# Designing a minibinder against PTS lactose/cellobiose transporter subunit IIA

The target was PTS lactose/cellobiose transporter subunit IIA: MADQAGSVEELANPPYEAVSFQIISFAGTAKSCYLEAIECAKRGEDPNELIEQGDEAFRAASEAHHQALQMEAQGTLGCGLLLIHAETILISAETIKGLLPTIVELAER

Starting binder: MKFTKKELRAIIETLYPTYQRKRAKGLLTDGQRRATAIDLADLYLELGDPVSAIKIYDEIMSQ

This is the structural model for those sequences.
């Protein structure tokens, strides 16, 4: 199911813009879910649904990141400040995800 | 924090129009819309422009 209208507009911009936006928006979603899961744990509530939602969003951000790597390997990506910013958001989300089990355990004490 | 003010402006000038186009076309989930808007607001705060940041926060709250 190719979105012809969306594809045309994305092709009018540098290739890195579309993939950078996907990384920012999905990694940002993952971060929000993980931070909210921590708040649930602090209240003694079950954080697992929010962790699962965060992981789904993080997977989408990771897929966009790998898409960018494929475009770079083909020489079609280019590089701009938006992509650099997007990668910092992805790393931030990954760090929170990696610490999440420990933070939740501490918050549930 | 990693970016100069000139670099911050360049990031915002690319991100904000892309966000507005996708939002206007209904191409964003609620999560994507809120996450991107928060990122834009944070970039404006780092730039030293809290008025623009507040405007974006108000747009999120009006939905």

All structures and effects on binding were predicted by computer rather than measured.

## 1. Binder Q32

Replacing Q with S at position 32 made the design rank far worse. Q32, in the binder's second helix, had hydrogen-bonded to target S25 and packed against S25 and F26, whereas the variant could not be placed reliably. Serine was probably too short to do the same work. The starting binder remained the parent sequence, the best design so far and the basis for the next step.

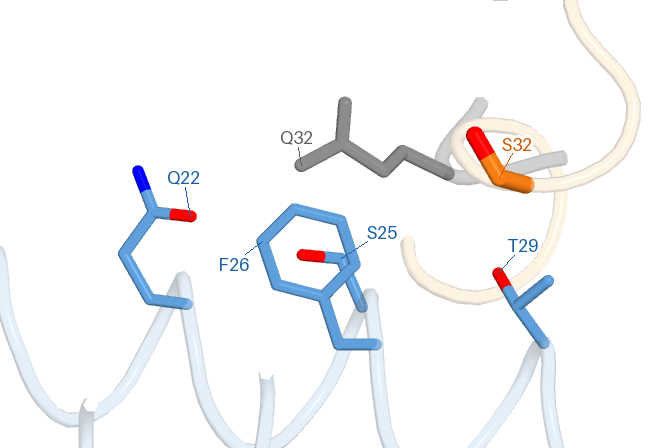
Q (gray) to S (orange) at position 32, overlaid on the parent pose, with target Q22, S25, F26 and T29 in blue. Each close-up shows one of several predicted models, with close polar atoms joined by dashes; the text counts only contacts that most of the models share.

## 2. Binder Q32

For Q to I at position 32, the predicted effect was strongly negative. No dependable pose emerged, and the replacement was dropped. Isoleucine offered a nonpolar surface for target F26, but its side chain could not supply glutamine's hydrogen bond to S25.

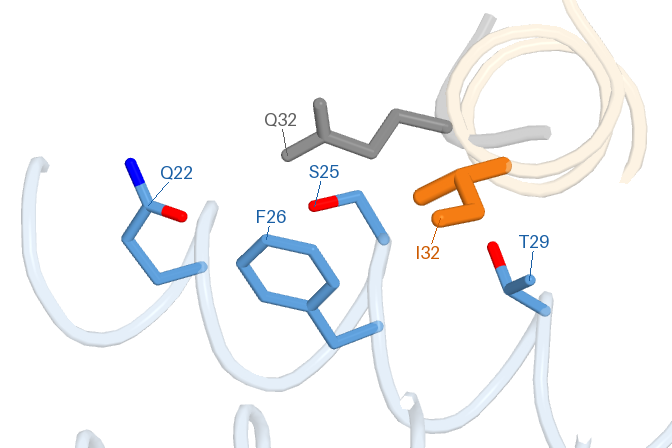
Q to I at position 32, overlaid on the parent pose near target S25 and F26.

## 3. Binder A35

A to Y at position 35 ranked worse, so alanine stayed. From the second helix, it had rested against target G28, while the variant's placement was uncertain. Glycine's lack of a side chain probably let the helices approach closely, leaving little room for a ring.

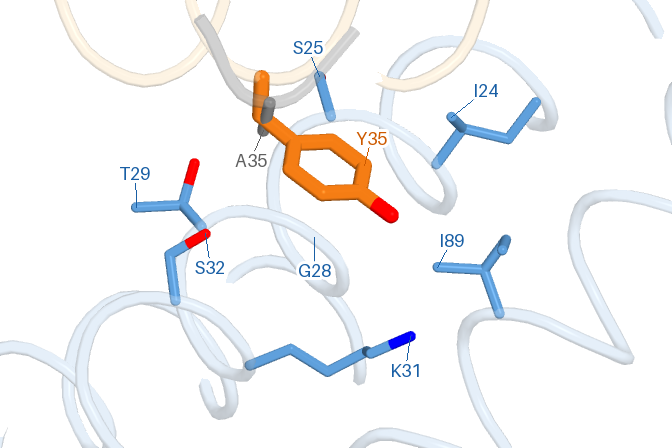
A to Y at position 35, with target residues including S25, G28, T29 and S32.

## 4. Binder L28

With L to P at position 28, the design ranked far worse and was discarded. L28 had reached target F21 from the loop between the first two helices. Proline gave no trustworthy pose, perhaps because it both shortened the side chain and constrained the loop.

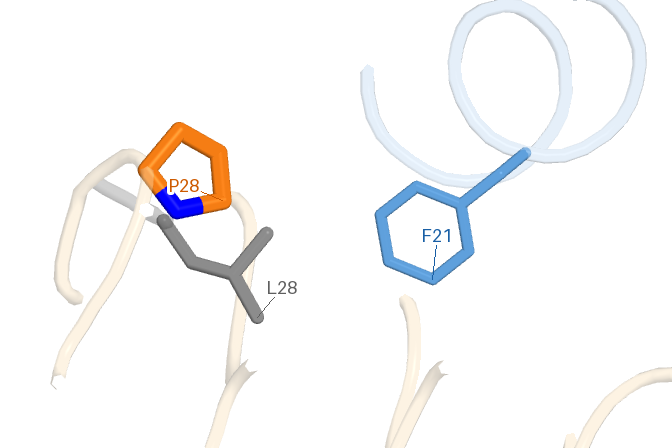
L to P at position 28, overlaid on the parent pose beside target F21.

## 5. Binder T36

T to E at position 36 had a large negative predicted effect and was not kept. T36, in the second helix, had also packed against target F21. The variant lacked a clear binding arrangement, and a longer, charged side chain plausibly fitted poorly against that nonpolar ring.

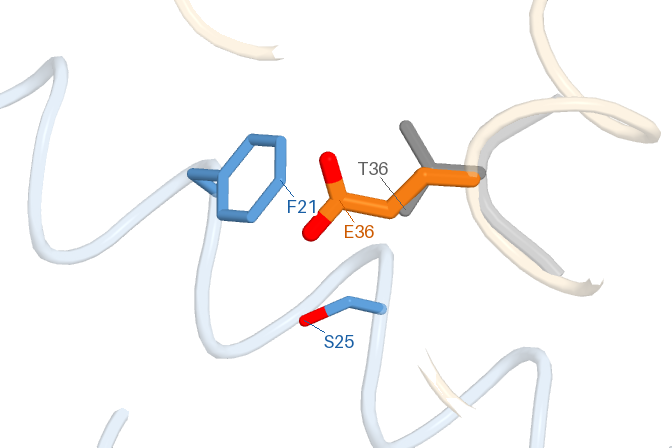
T to E at position 36, overlaid on the parent pose near target F21 and S25.

## 6. Binder T14

T to S at position 14 ranked about the same. In the first helix, threonine had packed against target E17 and L82; serine still touched L82 and hydrogen-bonded to E17. The methyl group seemed dispensable, but without a gain, T14 stayed.

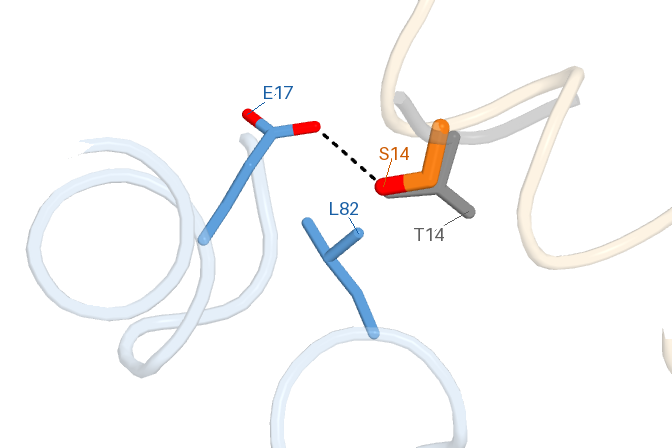
T to S at position 14, with target E17 and L82.

## 7. Binder Y19

The predicted effect of Y to V at position 19 was negative, and tyrosine was retained. This first-helix residue had only grazed target F21, yet the variant had no reliable pose. So faint a contact did not explain the result; tyrosine may have supported the binder's own fold.

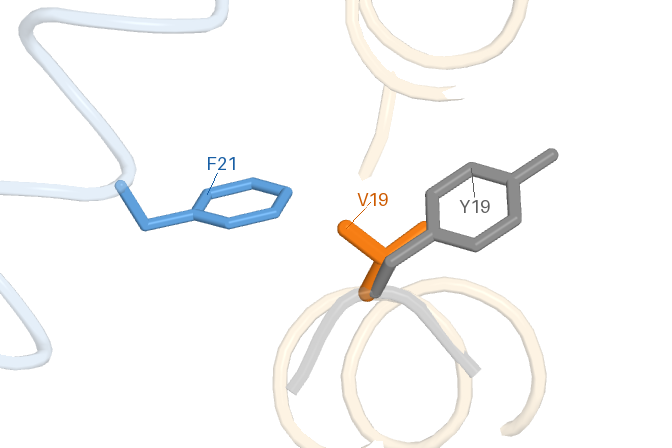
Y to V at position 19, overlaid on the parent pose beside target F21.

## 8. Binder I11

I to P at position 11 ranked far worse and was set aside. I11 had lain against target L81 and H85, but the variant could not be positioned with confidence. Lacking a backbone amide hydrogen, proline likely disrupted the first helix as well as this packing.

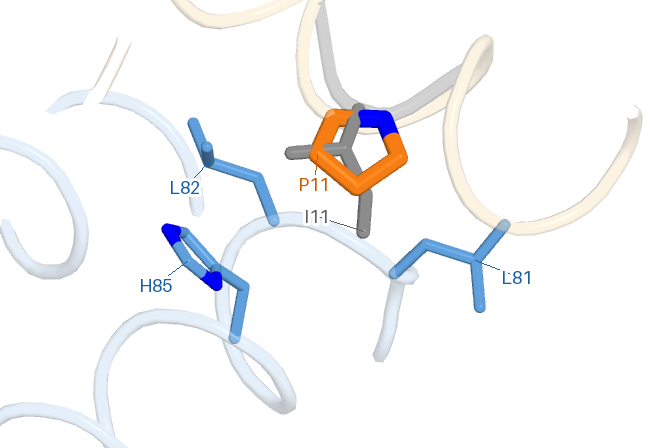
I to P at position 11, overlaid on the parent pose near target L81, L82 and H85.

## 9. Binder Q32

This step, Q to D at position 32, ranked far worse and left the parent sequence unchanged. The pose became uncertain. Shorter, charged and without glutamine's amide donor, aspartate probably could not reproduce the fit against target S25 and F26.

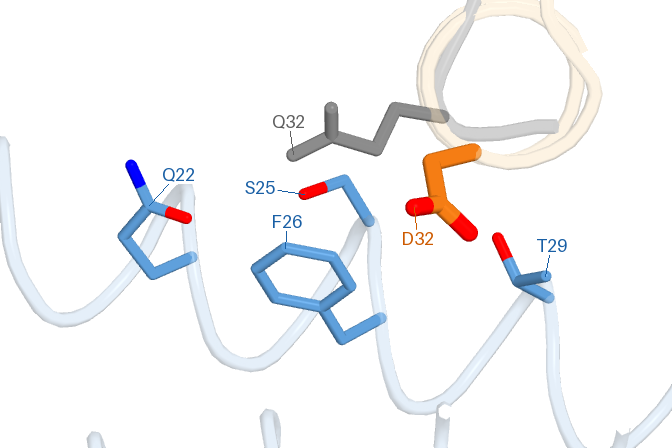
Q to D at position 32, overlaid on the parent pose near target S25 and F26.

## 10. Binder L15

L to F at position 15 produced a strongly negative predicted effect, so leucine stayed. From the first helix, it had nestled among target F21, I24 and L82. Phenylalanine yielded no convincing pose despite being hydrophobic, suggesting that size and shape mattered in this patch.

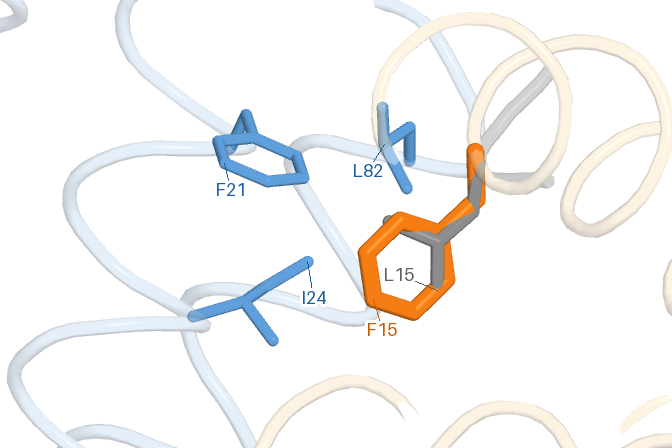
L to F at position 15, with target F21, I24 and L82.

## 11. Binder L27

For L to S at position 27, the predicted effect was neutral, and the replacement was not adopted. Neither residue made a lasting target contact. Unlike its neighbor L28, this loop residue appeared to contribute little to the interface.

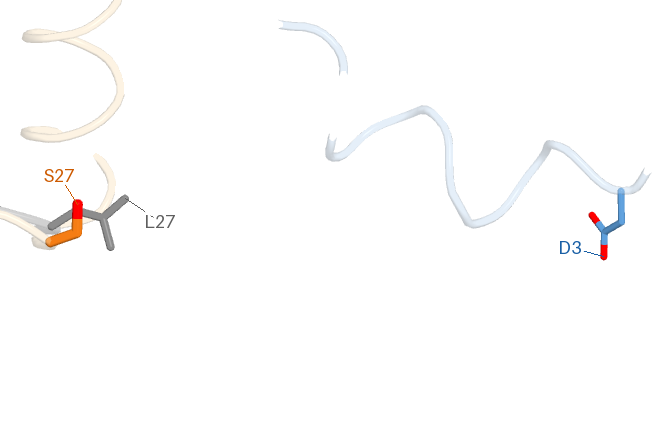
L to S at position 27, with target D3.

## 12. Binder L15

After L to P at position 15, the design ranked far worse and was dropped. Its placement on the target was unresolved. Proline probably distorted the first helix and could not fill leucine's space among target F21, I24 and L82.

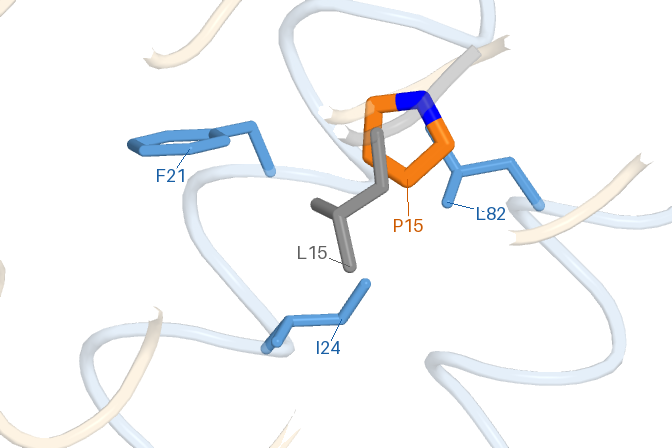
L to P at position 15, overlaid on the parent pose near target F21, I24 and L82.

## 13. Binder Q32

Q to L at position 32 ranked far worse, and glutamine again stayed. Leucine had similar bulk but no side-chain group to hydrogen-bond with target S25, and it gave no dependable pose. Together with serine, isoleucine and aspartate, it suggested that the site needed both glutamine's reach and its amide.

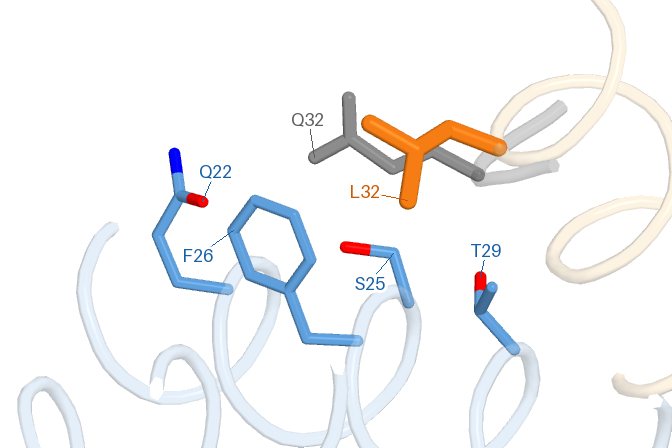
Q to L at position 32, overlaid on the parent pose near target S25 and F26.

## 14. Binder L15

The predicted effect of L to D at position 15 was strongly negative, and leucine was kept. The variant had no well-defined pose. Burying a charge among target F21, I24 and L82 would likely have been costly, and aspartate, like phenylalanine and proline, presumably lost leucine's snug fit.

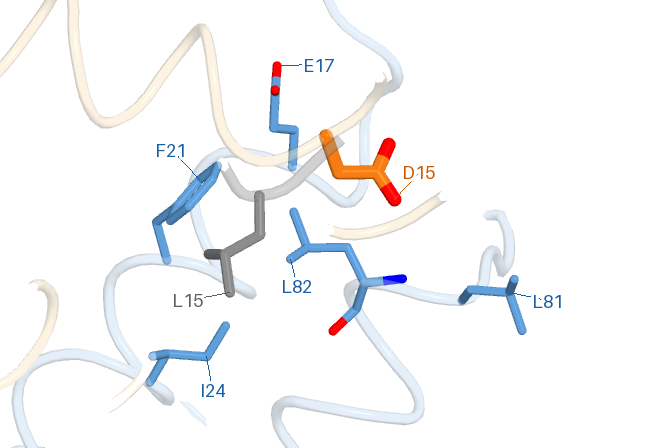
L to D at position 15, with target E17, F21, I24, L81 and L82.

## 15. Binder A35

A to N at position 35 ranked worse and was not carried forward. Alanine's contact with target G28 gave way to an uncertain pose. Since the much larger tyrosine had also ranked worse, even a moderate increase in size seemed too much here.

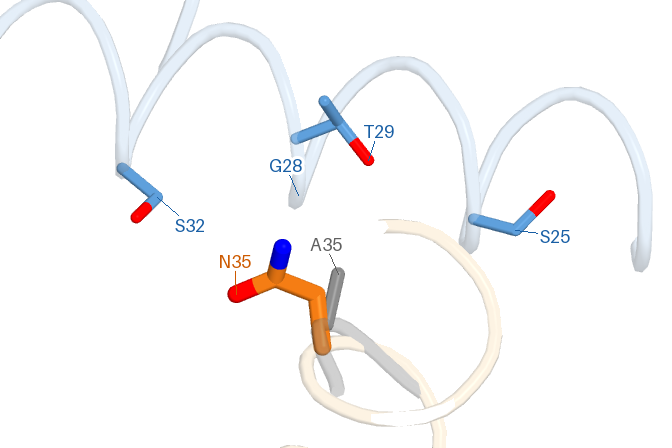
A to N at position 35, with target S25, G28, T29 and S32.

## 16. Binder K22

With K to F at position 22, the design ranked far better and became the parent sequence. In the first helix, lysine had packed only against target F21, whereas phenylalanine covered target A18, F21 and Q22. Elsewhere, binder T18 gained contact with target E17, and binder A35 with target S25. The rigid ring probably matched this largely nonpolar surface better than a flexible, charged chain, and may have helped seat both helices.

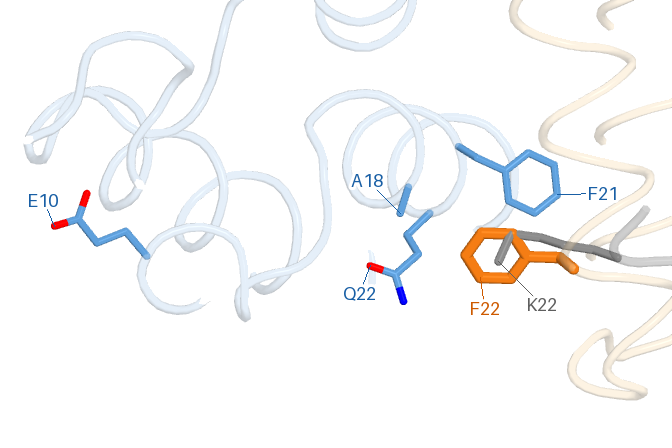
K to F at position 22, with target residues including A18, F21 and Q22.

## 17. Binder A10

A to E at position 10 had a positive predicted effect and joined F22 in the parent sequence. Alanine, in the first helix, had scarcely reached target L81, while glutamate packed against it. No salt bridge appeared for this residue, so the benefit may have come from its longer carbon chain.

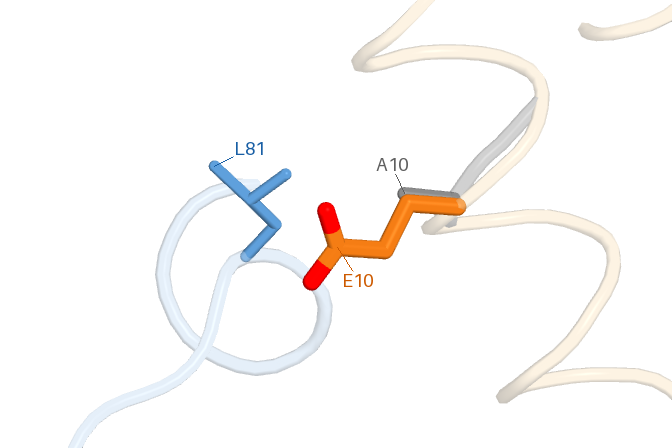
A to E at position 10, with target L81.

## 18. Binder I11

I to K at position 11 ranked far worse than the updated parent sequence and was discarded. Lysine kept isoleucine's contacts with target L81 and H85, but binder K2 lost contact with target T88, and binder F3 with target H85. A flexible, charged chain may have packed less snugly and unsettled the binder's N-terminal loop.

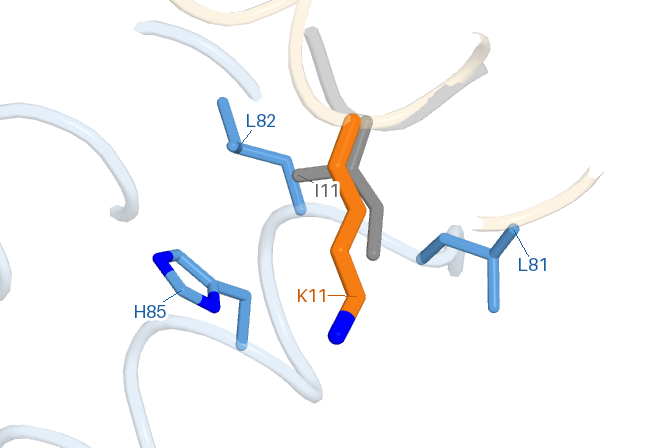
I to K at position 11, with target L81, L82 and H85.

## 19. Binder T14

T to N at position 14 left the ranking essentially unchanged, so threonine remained. Asparagine preserved the packing against target L82 and traded the E17 contact for a hydrogen bond to target Y16. As with serine, a small polar side chain seemed sufficient.

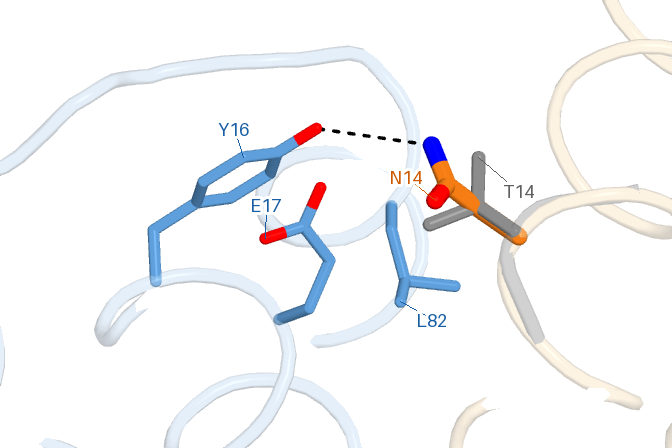
T to N at position 14, with target Y16, E17 and L82.

## The final design and what the target favored

The best design carried K to F at position 22 and A to E at position 10. It ranked far better than the start, and its interface was predicted with confidence.

Final binder: MKFTKKELREIIETLYPTYQRFRAKGLLTDGQRRATAIDLADLYLELGDPVSAIKIYDEIMSQ

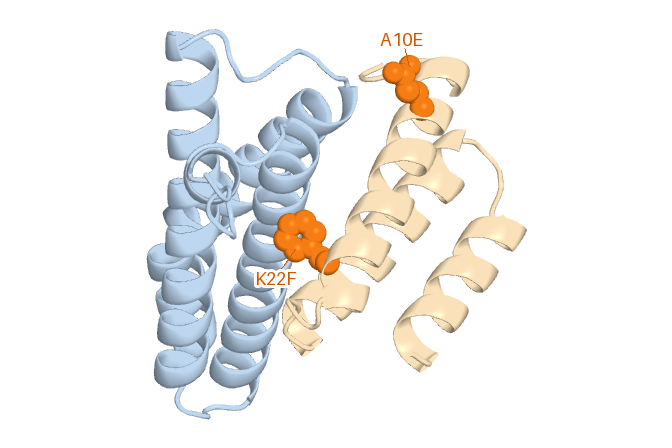
The whole final complex, with the target pale blue, the binder pale orange and the replaced side chains E10 and F22 as orange spheres.

The predictions favored a binder that surrounded target F21, here with L15, T18, Y19, F22, L28 and T36. An aromatic ring at position 22 brought the largest gain. Leucine at 15 and 28, tyrosine at 19 and threonine at 36 each outranked the alternatives tried.

Along target S25 to T29, the predictions favored glutamine at binder position 32 for hydrogen bonding and packing, and a small alanine at 35 opposite target G28. Near target L81 and H85, they favored hydrophobic isoleucine at binder position 11, with glutamate at 10 reaching L81. Binder position 14 tolerated small polar residues, and 27 tolerated serine. Other modelled contacts went untested, including binder D39's hydrogen bond to target H85 and binder R21's salt bridge to target E17.

The predictions argued against proline at binder positions 11, 15 and 28, the charged residues tried at 11, 15 and 36, extra bulk at 15 and 35, and giving up glutamine at 32.